The target is the putative bacterial rRNA methyltransferase YqxC.

Target sequence: MTKPKKIRLDQLLVERGLVESRAKAQALIMAGLVLSESRRLDKPGMTLPTDAPLDLKGQEHPWVSRGGQKLSHALAHFAIDPKGWLAIDVGASTGGFTDVLLQSGAAKVHAVDVGHGQLAWKLRNDPRVVVQERVNARHLSSAEVPDPVDMVVCDASFIGLETILPAPLALTRPQAWLVALIKPQFEVGKGRVGKGGVVRDPALHAEVCQRILDWVNGLPGWRVAGIEPSPILGPEGNVEFLLAARKG

Starting minibinder sequence: GKEPVNKLVTLNGKEIQINAKDEDDFKLKLLGAALQELKKSRNKYFEEFRDMQDDPDVTEEQLMDQHELGEQYQVVIEWLEEIKEMMSR

Computed backbone of the complex, before any changes:
Amino acid sequence: MTKPKKIRLDQLLVERGLVESRAKAQALIMAGLVLSESRRLDKPGMTLPTDAPLDLKGQEHPWVSRGGQKLSHALAHFAIDPKGWLAIDVGASTGGFTDVLLQSGAAKVHAVDVGHGQLAWKLRNDPRVVVQERVNARHLSSAEVPDPVDMVVCDASFIGLETILPAPLALTRPQAWLVALIKPQFEVGKGRVGKGGVVRDPALHAEVCQRILDWVNGLPGWRVAGIEPSPILGPEGNVEFLLAARKG
Amino acid sequence: GKEPVNKLVTLNGKEIQINAKDEDDFKLKLLGAALQELKKSRNKYFEEFRDMQDDPDVTEEQLMDQHELGEQYQVVIEWLEEIKEMMSR
């Protein structure tokens, strides 16, 4: 019979996979969002038994980040089942998309990102995840991804899809899937982004979606299966779109 | 009992008056003000990154460093936006 050990609250939240880092855990605790049996826990450094009941007030998704809702929606809408698949997560960041793929049964995910240290701890420690930090996906090659993949997913910020996707897509097998976020704020020209970095004009949304659709349909072997509005807004309120495509 | 919270706070070297109906409202408004400042910085780094992509004198390492800096702001903004949404429930 094993007695519960005691651990800091902020560390326990991370180890339970409720939050991706101690820094975010501390912010959640200070914001009054961490509960135990309906009581607010307000000190990041307080200690608890490792089996203490914990809940996050107002959380509505089971992923390491809210971004996982985007891919989860696309998989359901386009009837994509990644069970047993190899995948590349372009711009993995904290790992919302990687988390969705793993919980859906993917066999291996290459989590590719230009930064470092951002991937959630539970994902970094999952043997199915190949962590590839400080890697620019525009230069990704078989040196990083030696086996052709079944799927490429992309939720990258700041860079256009025409720039970041060609190299990852070259690493796919026949019948592979692409699911990518079209983020109008990163696809329109300088000066066409509205106040606060938000593209609000539906005509611009349509223009961007059509341009990316045409571009993907022009890639050898690729065909767009559809474009679906994202079920959630970007962090500053931007409307985003999920593009799904299949390779022949 | 909830009590109003009216405070002058300093964010990024600027003094900002926050008038709130209670402590939870104060935290939410302070978070909103902090987000506004972080988004300004993120947007500045994005515009710089955009200009750098077309500059033949900019190295790949410089582009990656600038992209990472912008992504660091984006991650924190995403955390705080999520926290703000959760507080509103």
């Amino acid at each position: 019979m094993t007695k519960p050990k005691k651990i800091r609250l902020d560390q326990l939240l991370v180890e339970r996979g409720l939050v991706e880092s101690r820094a975010k855990a501390q912010a959640l605790i200070m914001a009054g969002l961490v509960l135990s049996e309906s009581r607010r826990l307000d000190k990041p450094g307080m200690t608890l038994p490792t089996d203490a009941p914990l809940d996050l007030k107002g959380q509505e998704h089971p992923w390491v980040s809210r971004g996982g809702q985007k891919l989860s929606h696309a998989l359901a809408h386009f009837a994509i089942d990644p069970k047993g698949w190899l995948a590349i997560d372009v711009g993995a960041s904290t790992g919302g998309f990687t988390d969705v793929l793993l919980q859906s049964g993917a066999a291996k995910v290459h989590a590719v990102d230009v930064g470092h240290g951002q991937l959630a701890w539970k994902l970094r420690n999952d043997p199915r995840v190949v962590v590839q930090e400080r890697v620019n996906a525009r230069h990704l090659s078989s040196a990083e991804v030696p086996d052709p993949v079944d799927m490429v997913v992309c939720d990258a910020s700041f860079i256009g899809l025409e720039t970041i996707l060609p190299a990852p897509l070259a690493l796919t097998r026949p019948q592979a899937w692409l699911v990518a976020l079209i983020k109008p704020q990163f696809e329109v020209g300088k000066g066409r982004v509205g106040k606060g970095g938000v593209v609000r004009d539906p005509a611009l949304h349509a223009e961007v979606c059509q341009r990316i659709l045409d571009w993907v349909n022009g890639l050898p072997g690729w065909r767009v299966a559809g474009i679906e509005p994202s079920p959630i807004l970007g962090p500053e309120g931007n409307v985003e779109f999920l593009l799904a495509a299949r390779k022949g | 009992g909830k009590e109003p919270v009216n405070k002058l706070v300093t964010l990024n070297g600027k003094e900002i008056q926050i008038n709130a109906k209670d402590e939870d409202d104060f935290k939410l408004k302070l978070l909103g003000a902090a987000l506004q400042e972080l988004k300004k910085s993120r947007n500045k780094y994005f515009e710089e990154f955009r200009d750098m992509q077309d500059d033949p004198d900019v190295t790949e390492e410089q582009l990656m460093d600038q992209h990472e800096l912008g992504e660091q702001y984006q991650v924190v903004i995403e955390w705080l936006e999520e926290i703000k949404e959760m507080m509103s429930r």

Every structure and outcome described here is a computed prediction, and none was measured.

## Trial 1: E60V and H67W

The substitutions E60V and H67W, both in the binder's second helix, made predicted affinity far lower. E60 had hydrogen-bonded to target N136 and H139, while H67 had rested against target V114 and F158 and bonded to the backbone of S157. Valine cannot make such bonds and tryptophan needs more room, but the variant could not be placed reliably, and neither change was isolated. The starting design remained the incumbent, the design on which the next trial was built.

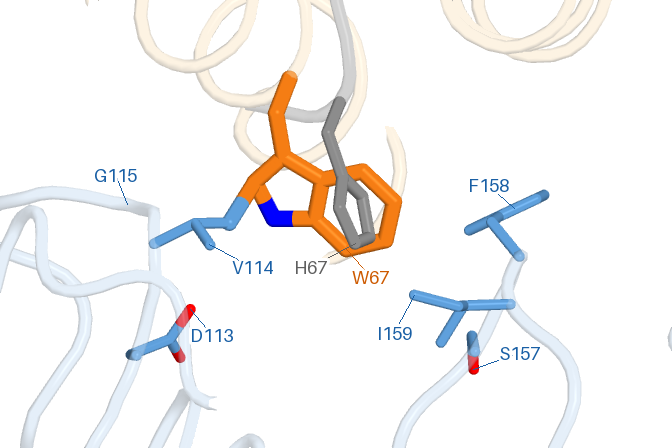
H67W near target V114, S157 and F158, with the old side chain gray, the new one orange and target residues blue. Here and below, any dashes link polar atoms that lie close in one sampled model; the text follows the consensus of the predictions, so the two can differ.

## Trial 2: R42Q and Q74H

Pairing R42Q in the first helix with Q74H in the second was predicted to improve binding. Binder Q42 kept arginine's contacts with target F158 and E236, exchanging the salt bridge to E236 for a hydrogen bond. Position 74 shifted from target F158 to P235 and also bonded to E236. Neutral hydrogen-bond donors may suit this acidic loop residue, though the credit could not be divided. Both substitutions entered the incumbent.

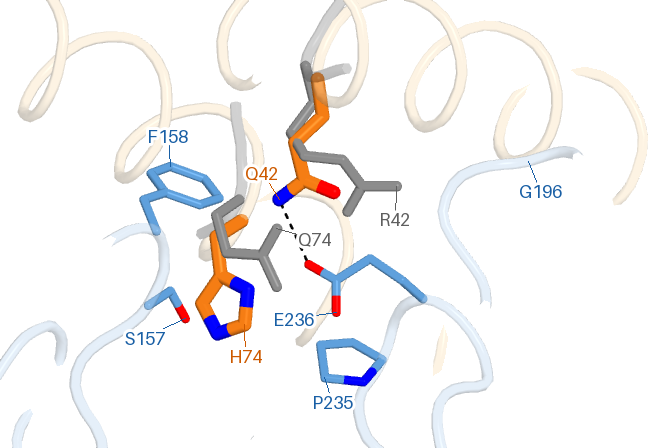
R42Q and Q74H near target F158, P235 and E236.

## Trial 3: N43S and M64Q

Predicted affinity was much lower with N43S and M64Q, and both were dropped. Binder N43, in the first helix, had only grazed target G197, whereas M64, in the second, had lain along target R134, V135 and N136. Making that well-seated side chain polar was the likelier cause, but no dependable model of the complex emerged to check this.

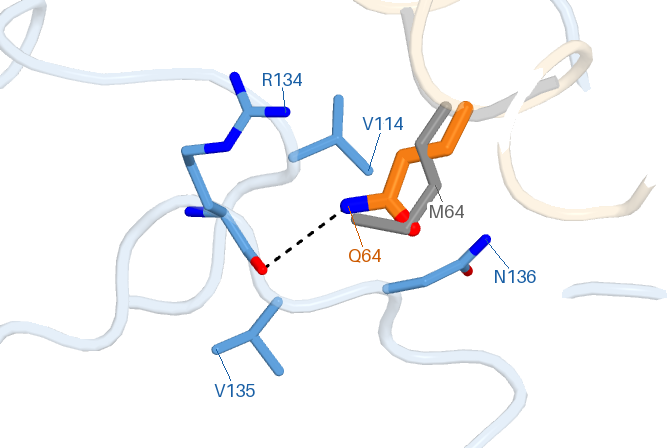
M64Q beside target R134, V135 and N136.

## Trial 4: R89Q

R89Q, at the binder's C-terminus, left predicted affinity about the same and was not kept. Arginine had formed a salt bridge with target E60 and a hydrogen bond to the backbone of target G58. Glutamine offered only a hydrogen bond to target E60, suggesting that the terminal charge mattered little.

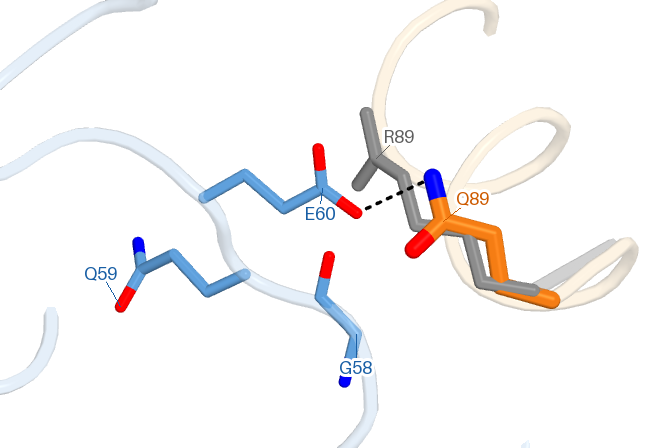
R89Q beside target G58, Q59 and E60.

## Trial 5: F46Y

F46Y, in the first helix, was expected neither to help nor to hurt. Tyrosine met target F158 and F186 just as phenylalanine had, and its hydroxyl found no bonding partner on the target. The incumbent retained F46.

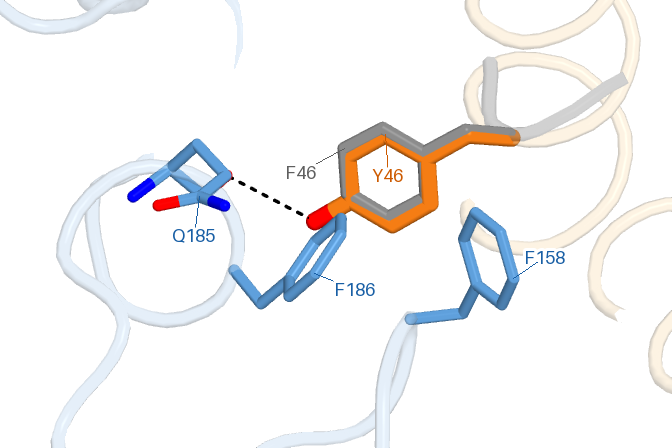
F46Y beside target F158, Q185 and F186.

## Trial 6: F49W, E81Q and R89Y

Together, F49W, E81Q and R89Y were predicted to impair binding. In the first helix, W49 reached beyond target F158 to I159, but in the second, Q81 drew away from target P235. Y89 still lay against target G58 and E60, without arginine's polar bonds. Since R89Q had been tolerated, losing those bonds seemed an incomplete explanation. Binder M64 and E68 also lost contacts, perhaps through a shift in fit. None of the substitutions was kept.

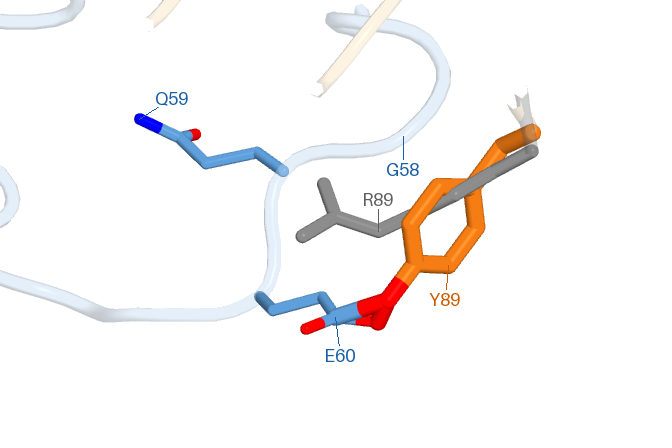
R89Y beside target G58, Q59 and E60.

## Trial 7: D24N and M87A

D24N and M87A made little difference to predicted affinity. The first removed a salt bridge from the first helix to target R40, and the second gave up most of the nonpolar contact with target A31 and L33 at the end of the second helix. These contacts appeared dispensable, although a new hydrogen bond from binder W79 to target E20 may have compensated. The incumbent stood.

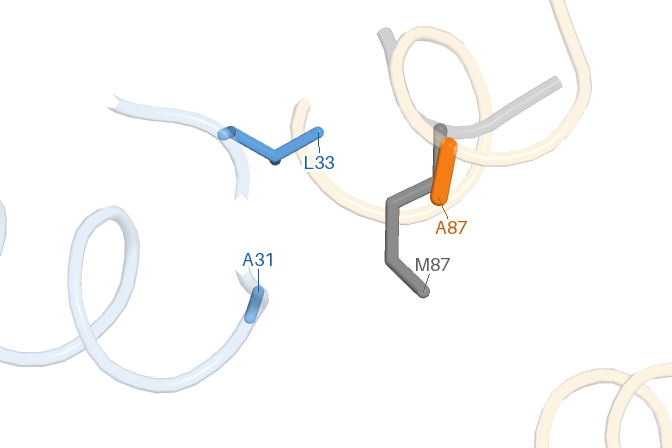
M87A beside target A31 and L33.

## Trial 8: M64L

On its own, M64L was expected to hurt binding and was set aside. Leucine touched target V114 and N136 but lost methionine's contacts with R134 and V135, and binder E68 lost its bond to the backbone of target H116. Both side chains are hydrophobic, so shape probably mattered: flexible, unbranched methionine could follow a surface that leucine could not.

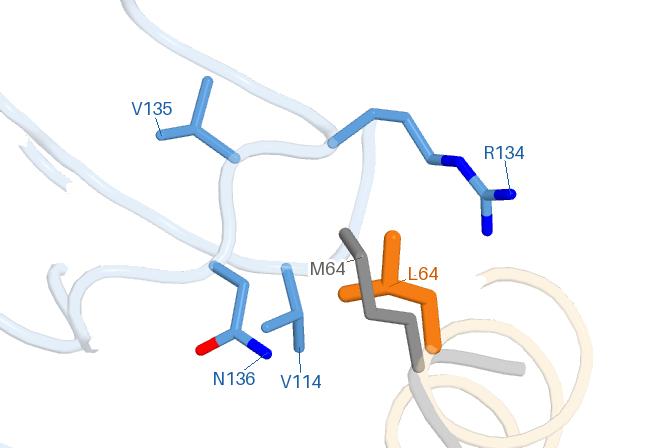
M64L among target V114, R134, V135 and N136.

## Trial 9: R50Y, E60Q and D65W

Combining R50Y, E60Q and D65W was predicted to impair binding severely. In the incumbent, R50 of the first helix lay against target K190, binder E60 bonded to target N136 and H139, and D65 of the second helix paired with target R134. Removing these charges and adding bulky rings left the binding mode too uncertain to assign blame, and all were discarded.

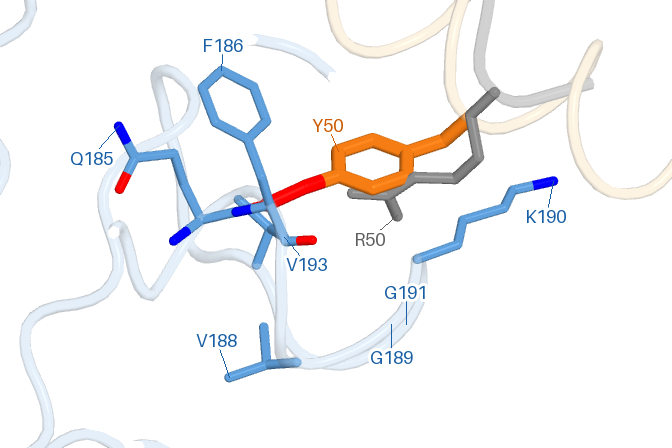
R50Y near target F186, V188 and K190.

## Trial 10: L63A and E68K

With L63A and E68K in the second helix, predicted affinity was far lower, so neither was retained. Binder L63 had merely brushed target R138. E68, however, had touched target G115, bonded to the backbone of H116 and formed a salt bridge with R134, all of which lysine lost. Neighboring binder E60 and M64 lost contacts too. Placing a positive charge near the target's arginine was the more plausible cause.

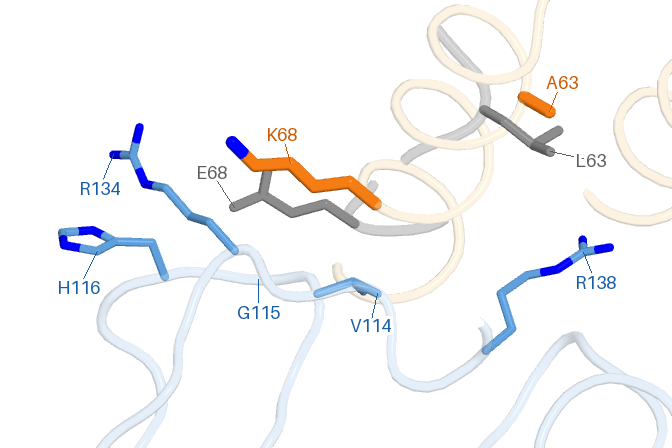
E68K and L63A near target G115, H116, R134 and R138.

## Trial 11: E60R

E60R alone was expected to hurt binding badly, and the incumbent was unchanged. Binder E60's carboxylate had hydrogen-bonded to target N136 and H139, whereas the arginine variant had no trustworthy placement. Longer, positive and unable to accept hydrogen bonds, arginine was a poor stand-in. The earlier valine and glutamine results were also consistent with a need for an acid here, though both involved other substitutions.

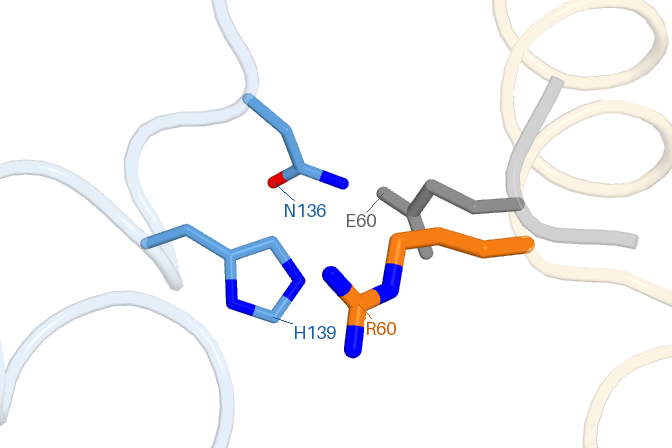
Binder E60R beside target N136 and H139.

## Trial 12: K39R and M86L

Predicted affinity held roughly steady with K39R and M86L, which were not adopted. In the first helix, R39 added a salt bridge to target E236. Near the end of the second, L86 kept target L33 and G58 but lost methionine's contacts with L28 and Q59. Gain and loss may have canceled, or both may have been minor.

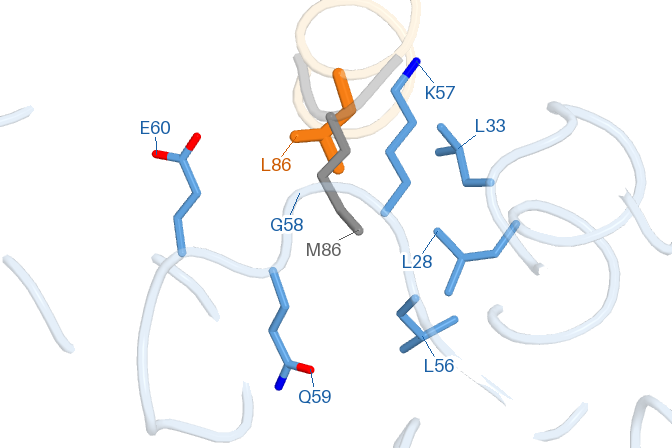
M86L near target L28, L33, G58 and Q59.

## Trial 13: G70L

Predicted affinity was higher with G70L, in the middle of the second helix. Glycine had scarcely reached target F158, while leucine settled against its ring. Binder E71 and H74 also came into contact with F158, and binder E47 with target K190. Leucine probably covered exposed hydrophobic surface, and may have steadied the helix, which glycine tends to loosen. This variant became the incumbent.

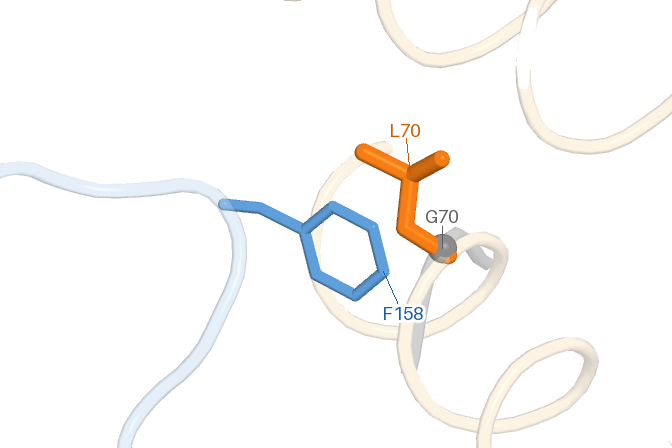
G70L beside target F158.

## Trial 14: Q53P and M64K

Q53P and M64K were predicted to impair binding and were left behind. Position 53, in the first helix, had no lasting target contact either way, though proline can distort a helix. K64 lost methionine's contacts with target R134, V135 and N136, perhaps repelled by the arginine, and binder E60 lost its bond to N136. Lysine, like leucine, failed to reproduce methionine's fit.

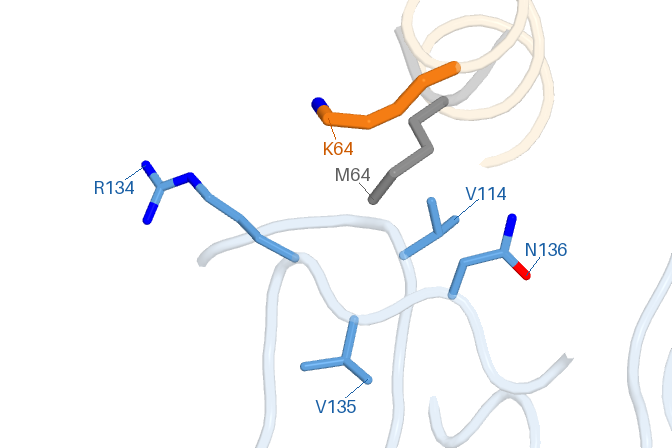
M64K near target R134, V135 and N136.

## Trial 15: K39Y, E47K and L69K

The combination of K39Y, E47K and L69K was expected to help binding. In the first helix, Y39 lay against target E236, which lysine had by then only skimmed, while E47K gave up a salt bridge to target K190. Position 69, in the second helix, stayed clear of the target. Binder E81 gained a salt bridge to target R66 and a bond to the backbone of E236, as binder Q42 and H74 lost their bonds to E236. These mixed changes did not single out a cause, and all three substitutions joined the incumbent.

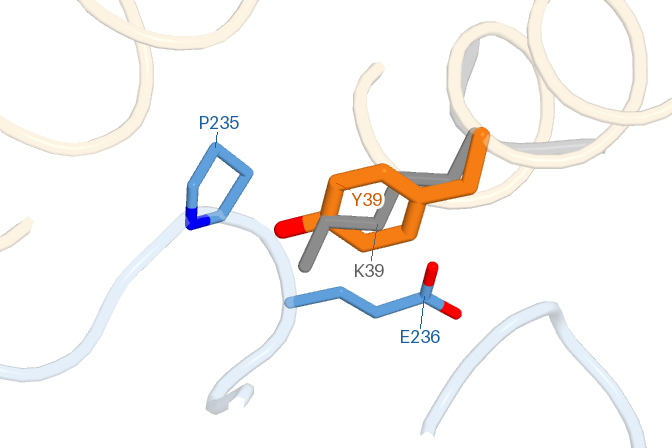
K39Y beside target P235 and E236.

## Trial 16: E85R and R89I

E85R and R89I, near the binder's C-terminus, produced no clear change in predicted affinity. R85 took over the salt bridge to target E60, while I89 only touched target G58. However, R85 also approached the like-charged target R66, with which binder E81 and E82 lost contacts. The exchange seemed to break even and was not carried forward.

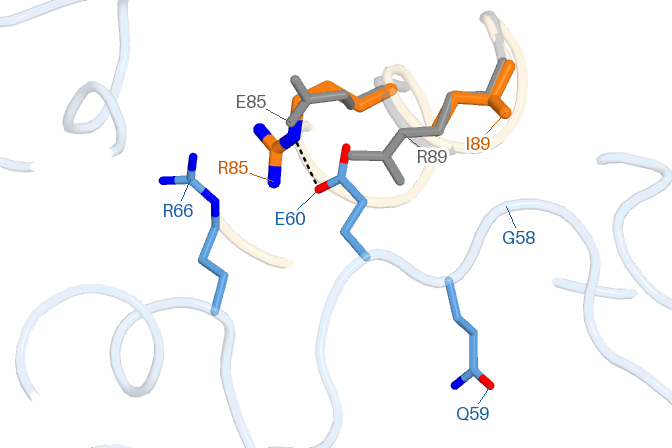
R89I and E85R near target G58, E60 and R66.

## Trial 17: F46Y

Tried on the newer incumbent, F46Y again left predicted affinity essentially unchanged. The ring still met target F158 and F186, while binder R50 lost its bond to the backbone of target V188. The hydroxyl apparently added nothing, and F46 stayed.

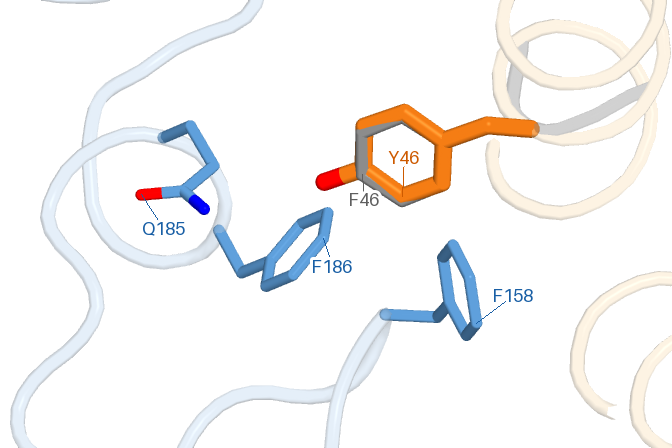
F46Y near target F158 and F186.

## Trial 18: N43K and H67Y

N43K with H67Y was predicted neither to improve nor to impair binding, so the incumbent remained. Binder K43 preserved asparagine's bond to the backbone of target G196 and added a salt bridge to E236. Y67 kept histidine's contacts with target V114, F158 and I159 but lost the bond to the backbone of S157. A larger ring could thus be accommodated, though the new salt bridge may have masked a cost.

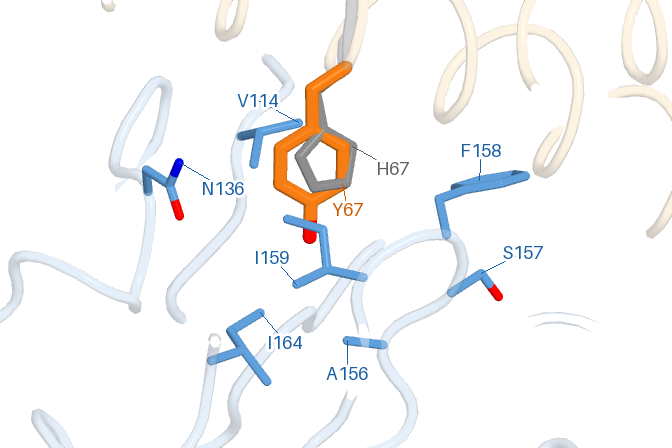
H67Y among target V114, S157, F158 and I159.

## What the predictions favor

The best design came from trial 15 and carried K39Y, R42Q, E47K, L69K, G70L and Q74H. Its interface was modeled with confidence, and its predicted affinity was far higher than that of the starting design.

Final sequence: GKEPVNKLVTLNGKEIQINAKDEDDFKLKLLGAALQELYKSQNKYFKEFRDMQDDPDVTEEQLMDQHEKLEQYHVVIEWLEEIKEMMSR

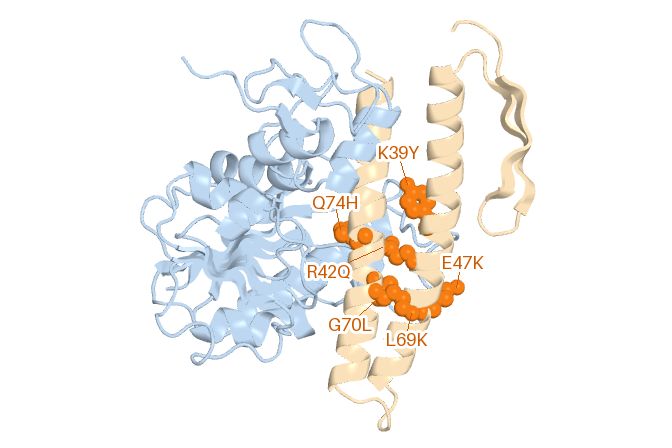
The final complex, with the target pale blue, the binder pale orange and side chains that differ from the start as orange spheres.

The predictions favored enclosing target F158 with aromatic and nonpolar side chains, including binder F46, F49, H67 and L70. G70L was the only substitution predicted to improve binding by itself. Around target P235 and E236, they favored Y39, Q42 and H74, although each arrived with other changes. Variants that added a salt bridge to E236 brought no net gain.

The most sensitive region was the target loop from R134 to H139. Here the predictions favored glutamate at binder position 60 to bond with N136 and H139, methionine at 64 to lie along R134 to N136, and probably acids at 65 and 68 to pair with R134. Binder positions 24, 87 and 89 appeared more forgiving. The changes to avoid were replacing binder E60 or M64, even with a similar residue, and bringing positive charge to positions 60, 64 or 68.